# Designing a minibinder against a PEGA domain-containing protein

Our target is a PEGA domain-containing protein from Pseudomonadales.

Target sequence: MRFWLLALLSMVISGCITPYESDSPDSVELLSNYPILRLDGNPVQDPYRVLMSAGEHEIEIQFKTYSNEPICRFVLDAIDNTRYEVTDSGDEFPLTLYRWVYVNKLWSRRTAPLNPLSCN

Starting binder: DDDEIEEEEGFMKDIEVNGEKYRLYLEIYKKRDKNGNKYYLIRFYIRYRGKIVFEKSFIIPIKQ

Modelled complex:
């Protein structure tokens, strides 16, 4: 059991694993670990990944508790060539939205998260 | 009761394996327990369609 790190590096360099990236100069990716219900009032087709334009958007995401399934609402002023992700909050809100920036062929998370307007 | 997060970094990379799209995540937290001992918590996980399908975590103590 030697060189577990070398085994992991070999998998990354392998020709069977291809880096995938959606690069559109006029689109923004919204990723979510919970179902995205609506974008700007419209139902979405893929609840875990949505393409949208830059600018202001309203986003509805379903969260699940033991007793109900509240809907969290975000208003996001999206920036071109940026990736946003909705995930669990470690804070007083159930969900939060992070911004990811592409640096050195890798998405890096920024620490200034956006809180939802409401979760009802 | 939860340990304090002093620093955090997150990294993500998309990959495709046989036409299936996955997201690889690496999260690195520097934490401090209630006794003041510091350590790194490293989380590696893979999401497929929003769900975690693999996760492994490591704790590395920081000597004082």
């Amino acid at each position: 059991m030697r060189f577990w790190l070398l085994a992991l590096l070999s998998m990354v360099i392998s020709g069977c694993i291809t880096p995938y990236e959606s690069d559109s100069p006029d689109s923004v990716e919204l990723l979510s670990n919970y179902p995205i219900l609506r974008l700007d009032g419209n139902p979405v087709q893929d609840p875990y990944r949505v393409l949208m334009s830059a600018g202001e958007h309203e986003i509805e995401i379903q969260f699940k508790t033991y007793s109900n399934e509240p809907i969290c609402r975000f208003v996001l002023d999206a920036i071109d060539n940026t990736r946003y992700e909705v995930t669990d909050s470690g804070d007083e809100f159930p969900l939060t939205l992070y911004r990811w920036v592409y640096v050195n062929k890798l998405w890096s998370r920024r620490t200034a998260p956006l809180n939802p307007l409401s979760c009802n | 009761d939860d340990d304090e997060i002093e620093e955090e970094e997150g990294f993500m990379k998309d990959i495709e394996v046989n036409g299936e799209k996955y997201r690889l995540y690496l999260e690195i937290y520097k934490k401090r327990d209630k006794n003041g001992n510091k350590y790194y918590l490293i989380r590696f996980y893979i999401r497929y369609r929003g769900k975690i399908v693999f996760e492994k975590s490591f704790i590395i103590p920081i000597k004082q």

The structures and binding effects here are all predicted rather than measured, so any of them may be mistaken.

## The face around target L31 and W100

Let's begin with M12K+R23E. On the binder's first strand, M12 nestles among target L31, R83, W100 and W107 and pairs its backbone with W107. On the second strand, binder R23 rests against target L31. The variant scores far below the starting design, with no reliable placement on the target. Burying a lysine may be costly, but with two swaps at once we can't assign blame.

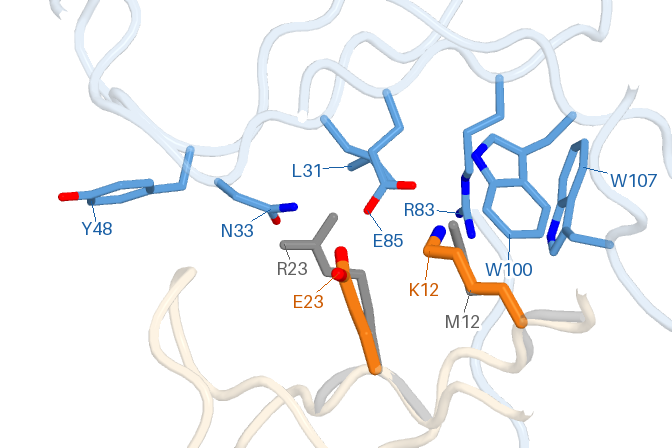
M12K+R23E overlaid on the earlier pose near target L31, R83 and W100, with old side chains gray, new ones orange and target residues blue. Here and below, any dashes link polar atoms that lie close in one sampled model; the text goes by what most predictions agree on, which may be fewer bonds.

Next is G10R, at a glycine that hydrogen-bonds to target R109, backbone to backbone. The modelled interaction is about the same, so glycine stays. The arginine keeps that bond and reaches target W100 and R110. Any gain may be offset by repulsion from R110 and the loss of binder E27's salt bridge to target R109.

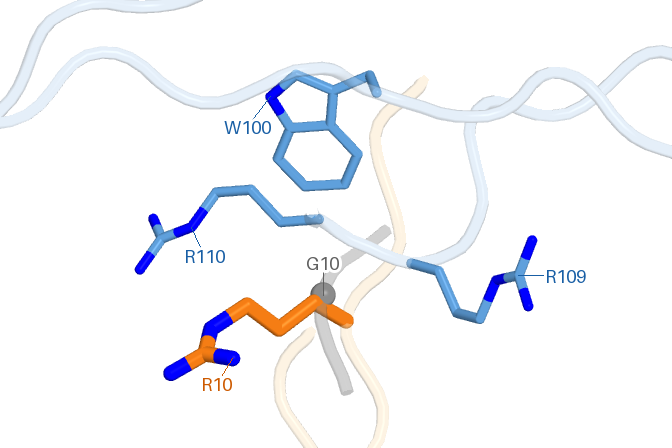
G10R beside target W100, R109 and R110.

Now take R23Y, replacing the arginine that lies against target L31. This is a better predicted binder, and it becomes the running best. The tyrosine touches target L31 and R83 and hydrogen-bonds to target E29 and R49, while binder K21 gains a salt bridge to E29. A ring tipped with a hydroxyl probably suits this partly greasy, partly charged patch.

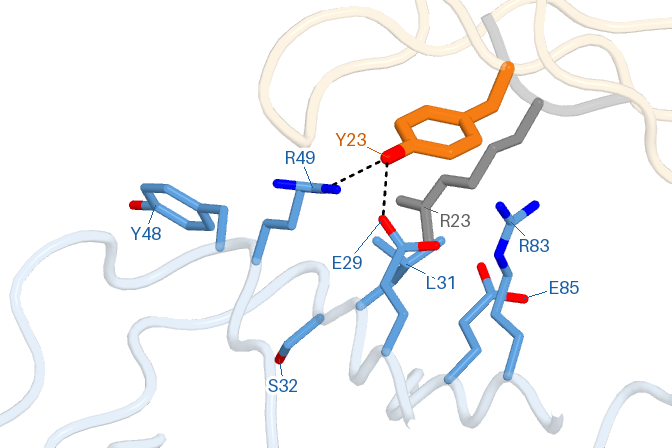
R23Y among target E29, L31, R49 and R83.

What about M12L? In the running best, the methionine touches target L31, R83 and W100. The modelled interaction gets much weaker. Leucine keeps the backbone bond and meets target R83, W100 and W107, but no longer L31. Its shorter, branched shape may fit less well than a flexible methionine.

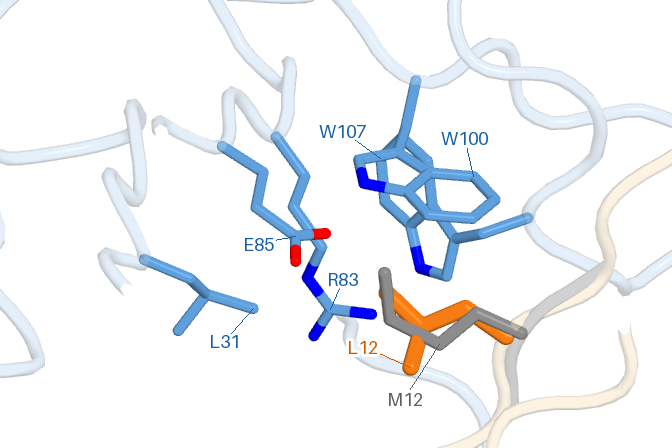
M12L with target L31, R83, W100 and W107.

## The polar contacts at target N33, R109 and R2

Over on the binder's third strand, R47Q replaces an arginine that hydrogen-bonds to target N33 and forms a salt bridge with target E85. It underperforms the running best in silico. Glutamine only grazes N33, which suggests that arginine's reach, its charge or both are useful here.

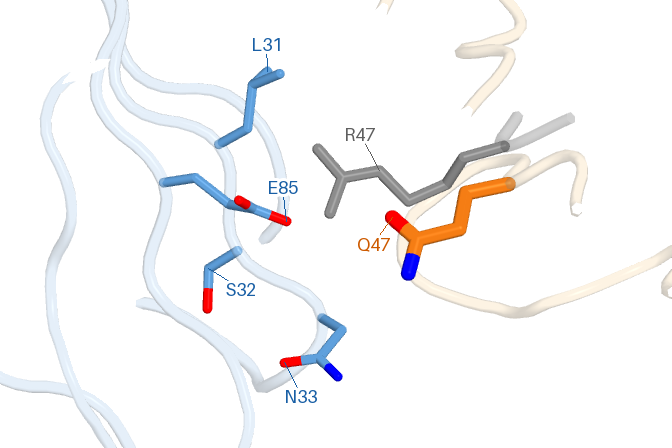
R47Q near target N33 and E85.

With E27K, we reverse the charge of a second-strand glutamate that pairs with target R109. The result is a poorer predicted binder. The lysine sits close to that same arginine, so an attraction has probably become a repulsion.

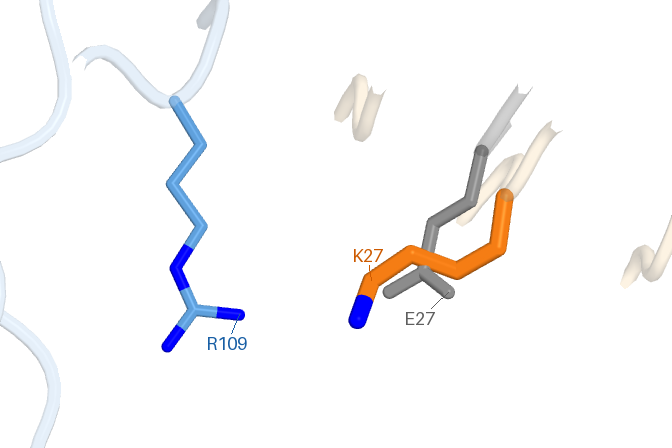
E27K opposite target R109.

The next trial, E9R, changes a first-strand glutamate that forms a salt bridge with target R2. It scores below the running best. The new arginine finds no lasting partner, and the missing charge pair is the likely cost.

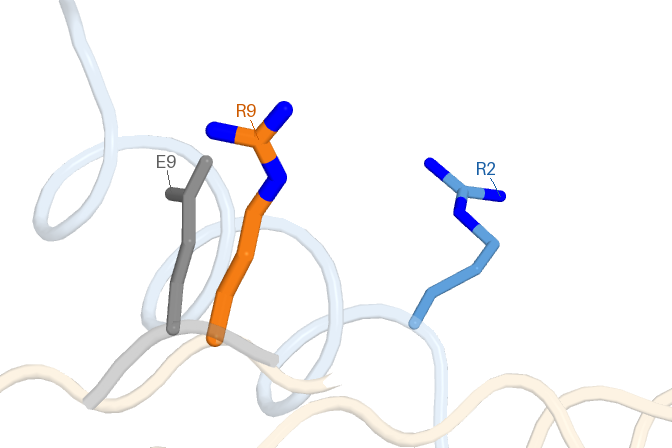
E9R alongside target R2.

We return to the arginine that links target N33 and E85, this time with R47I. The modelled interaction gets weaker. Isoleucine hardly reaches N33, and binder Y25 also loses its hold on target E85. As with glutamine, a shorter, neutral side chain seems unable to do arginine's job.

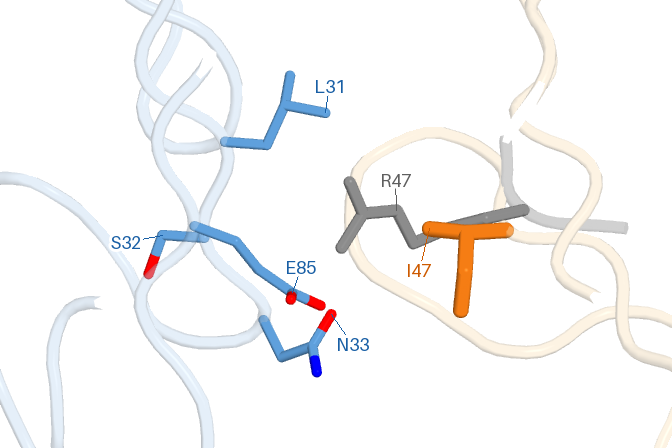
R47I near target N33 and E85.

## Along the binder's first strand

Now consider M12F, which puts a ring where methionine meets target L31, R83 and W100. It underperforms badly in silico, and no dependable bound arrangement emerges. We have no new contacts to inspect, though a rigid ring may simply be too bulky.

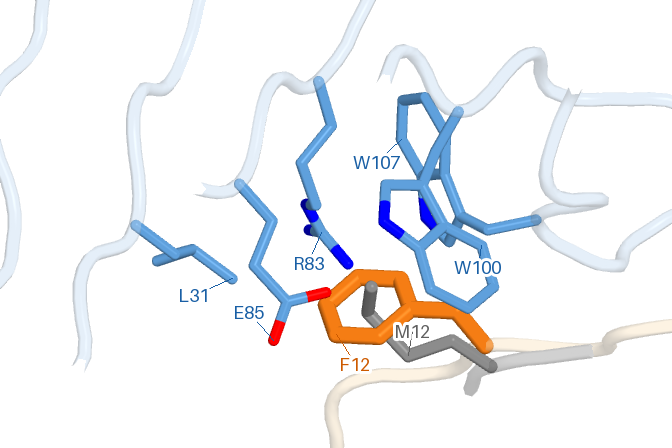
M12F overlaid on the earlier pose, with target L31, R83 and W100.

One position along is K13R. The lysine leans on target L106 and hydrogen-bonds to the backbone of target K105. The variant scores about level with the running best and isn't kept. Arginine retains the L106 contact without the hydrogen bond, so that bond appears dispensable.

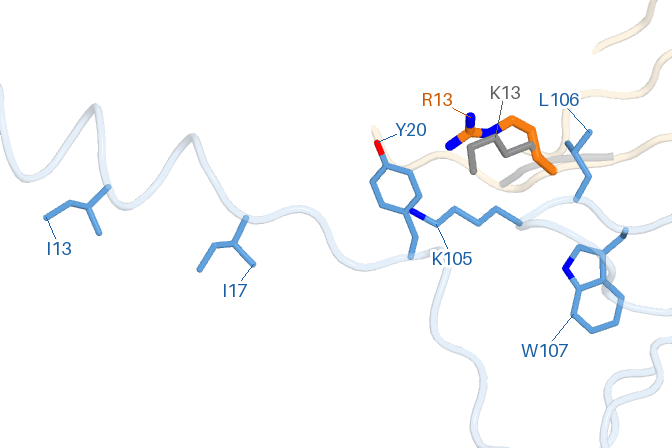
K13R beside target K105 and L106.

Then comes E16K, at a glutamate that only brushes target C16 and T18. The modelled interaction gets stronger, and we carry this swap forward with R23Y. The lysine lies against target Y20, and binder F11 picks up target S108. Laying a long side chain against the tyrosine ring plausibly helps, as might removing the negative charge.

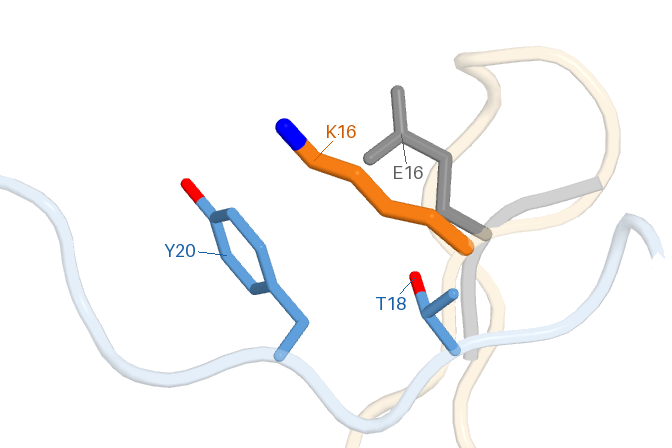
E16K with target T18 and Y20.

F11V changes that phenylalanine on target S108. It scores below the new running best. Valine touches target L6 and L106 instead, and perhaps those contacts can't make up for a broad ring on S108.

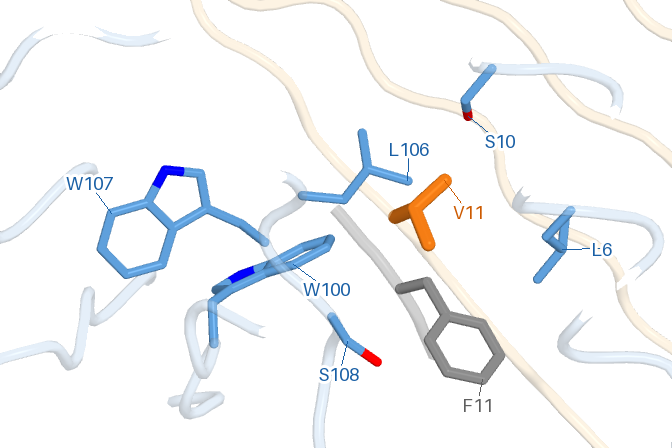
F11V among target L6, L106 and S108.

Back at the methionine among target L31, R83 and W100, we have M12Q. This is a poorer predicted binder. Glutamine keeps the W100 contact and hydrogen-bonds to target R83 and E85, but gives up L31, while binder I15 loses touch with target I17. Added hydrogen bonds apparently don't replace methionine's nonpolar fit.

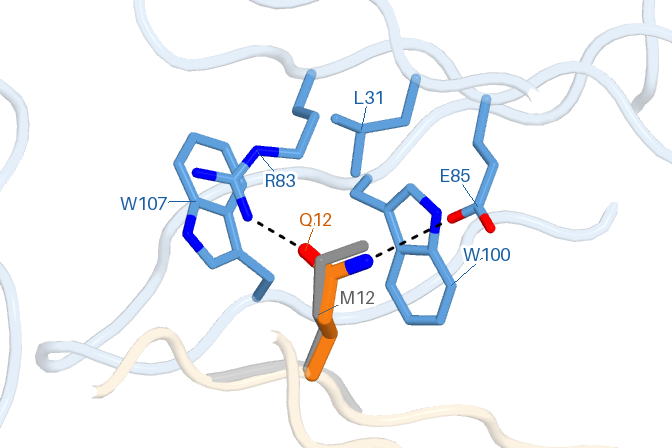
M12Q with target R83, E85 and W100.

Now a pair, F11Q+K21W. Binder F11 rests on target S108, while binder K21 touches target Y20 and forms a salt bridge with target E29, close to the target's positive R49 and R83. The modelled interaction gets far weaker. The binder shifts, bringing the glutamine to target L9 and the tryptophan to target R49. Losing the E29 bridge may contribute, but we can't separate the swaps.

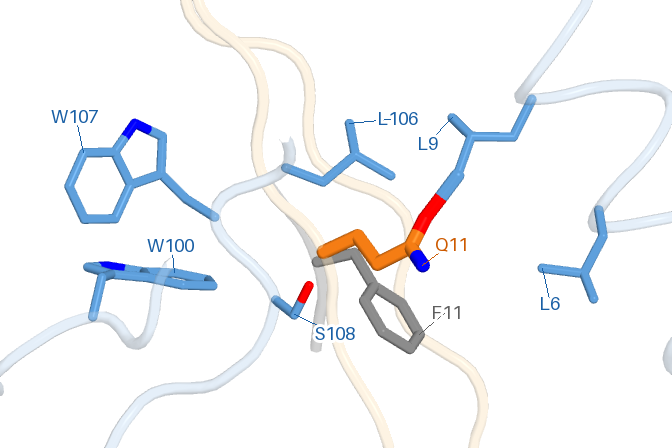
F11Q near target L9 and S108, with the old binder overlaid on the new pose.

In F11Y+R49Q, the ring on target S108 gains a hydroxyl, and a binder loop arginine that skims target Y48 becomes glutamine. The pair underperforms in silico. Tyrosine keeps S108 and adds target L6 and L106, and glutamine still skims Y48. These contacts don't explain the drop.

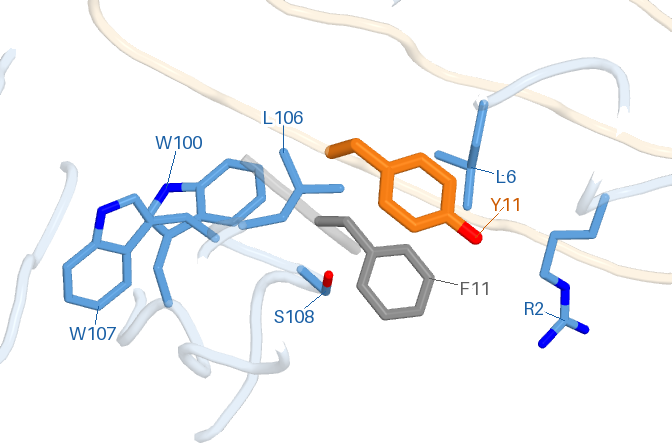
F11Y among target L6, L106 and S108.

What happens with K16Y, at the lysine lying against target Y20? Predicted binding is essentially unchanged, and lysine stays. The new ring also contacts Y20, which suggests that a positive charge isn't essential here.

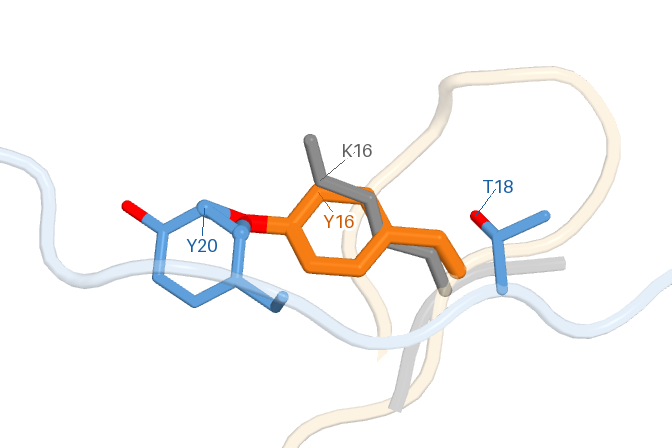
K16Y with target T18 and Y20.

## Around target I17, E29 and L106

Next we have V17I+Y29R. Binder V17 has no consistent target contact, and binder Y29 hydrogen-bonds to target R109. The pair outperforms the running best in silico, and both swaps are kept. The isoleucine meets the target's own I17, while the arginine has no regular partner. Elsewhere, binder R49 gains a salt bridge to target D46 and settles against target Y48, though binder R47 loses its bridge to target E85. Extra nonpolar contact may help, but neither swap is tested alone.

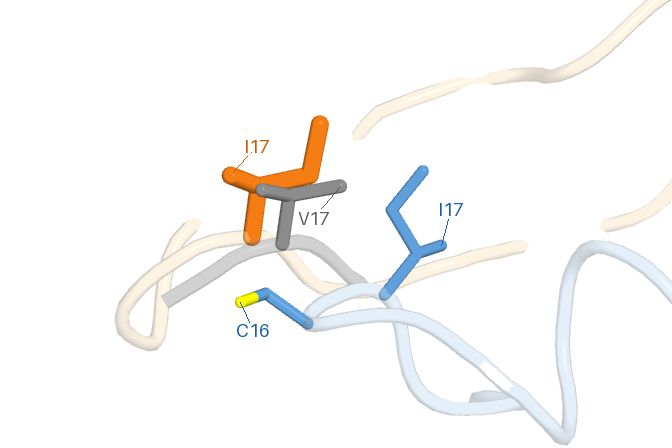
V17I beside target C16 and I17.

Now Y23I+R49H. Binder Y23 touches target L31 and hydrogen-bonds to target E29 and R49; the binder's own R49 engages target D46 and Y48. The variant is a much poorer predicted binder. Isoleucine makes only glancing contact with target L31 and R83, histidine finds no stable partner, and binder K21 loses its bridge to E29. Lost polar contacts at either site could be responsible.

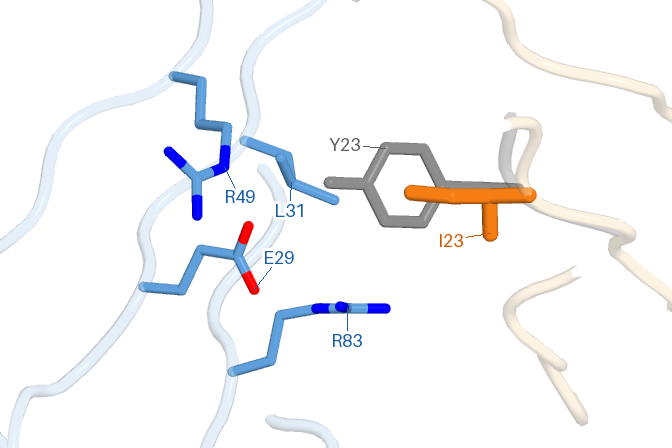
Y23I among target E29, L31, R49 and R83.

K13F replaces the lysine that touches target L106 and bonds to the backbone of target K105. It scores below the running best. Phenylalanine keeps only the L106 contact, but so does arginine, at no cost. The contacts don't explain that difference; a flexible, positive side chain may be preferred.

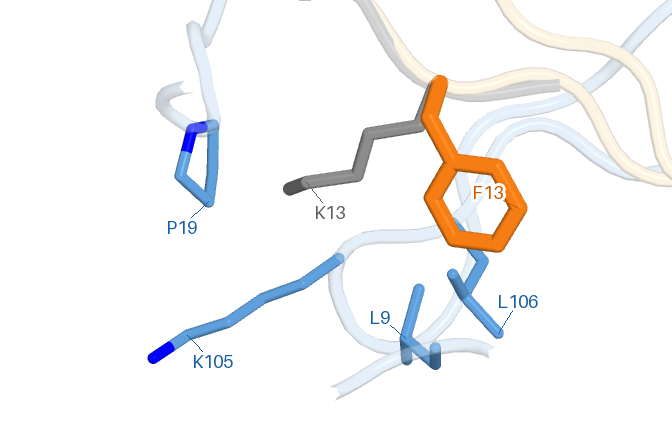
K13F beside target K105 and L106.

## The interface as a whole

The overall best carries E16K+V17I+R23Y+Y29R. It is a far better predicted binder than the start, with a confidently modelled interface.

Final binder: DDDEIEEEEGFMKDIKINGEKYYLYLEIRKKRDKNGNKYYLIRFYIRYRGKIVFEKSFIIPIKQ

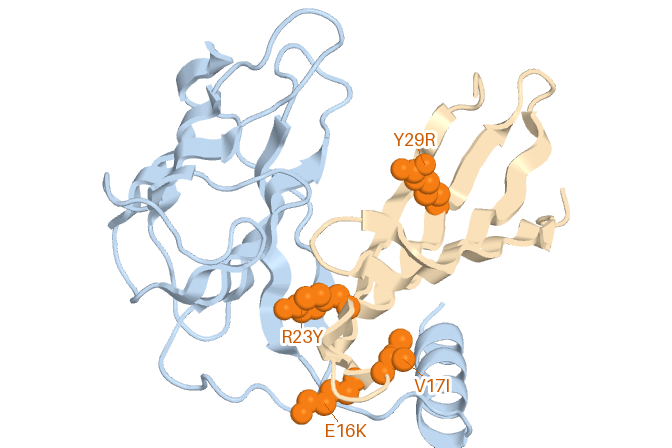
The final complex, with the target pale blue, the binder pale orange and side chains that differ from the start as orange spheres.

So what does this target want? The predictions favor a binder strand that pairs its backbone with target T18, Y20, W107 and R109. At its centre they favor methionine at position 12, against target L31, R83 and W100. Around it, they favor phenylalanine at 11, lysine or arginine at 13, and lysine or tyrosine at 16 to reach target Y20. Isoleucine at 17 has support only together with arginine at 29.

Beyond that strand, they favor tyrosine at binder position 23, glutamates at 9 and 27 facing target R2 and R109, and arginine at 47 reaching target N33. Binder K21, Y25 and R49 also engage target E29, E85 and D46 respectively, although no trial isolates their contributions.

The changes to avoid, on these predictions, are reversing the charges at binder 9 and 27, shortening the arginine at 47 to a neutral residue, and putting valine at 11 or phenylalanine at 13. Above all, they favor leaving binder M12 alone, since even leucine makes the modelled interaction much weaker.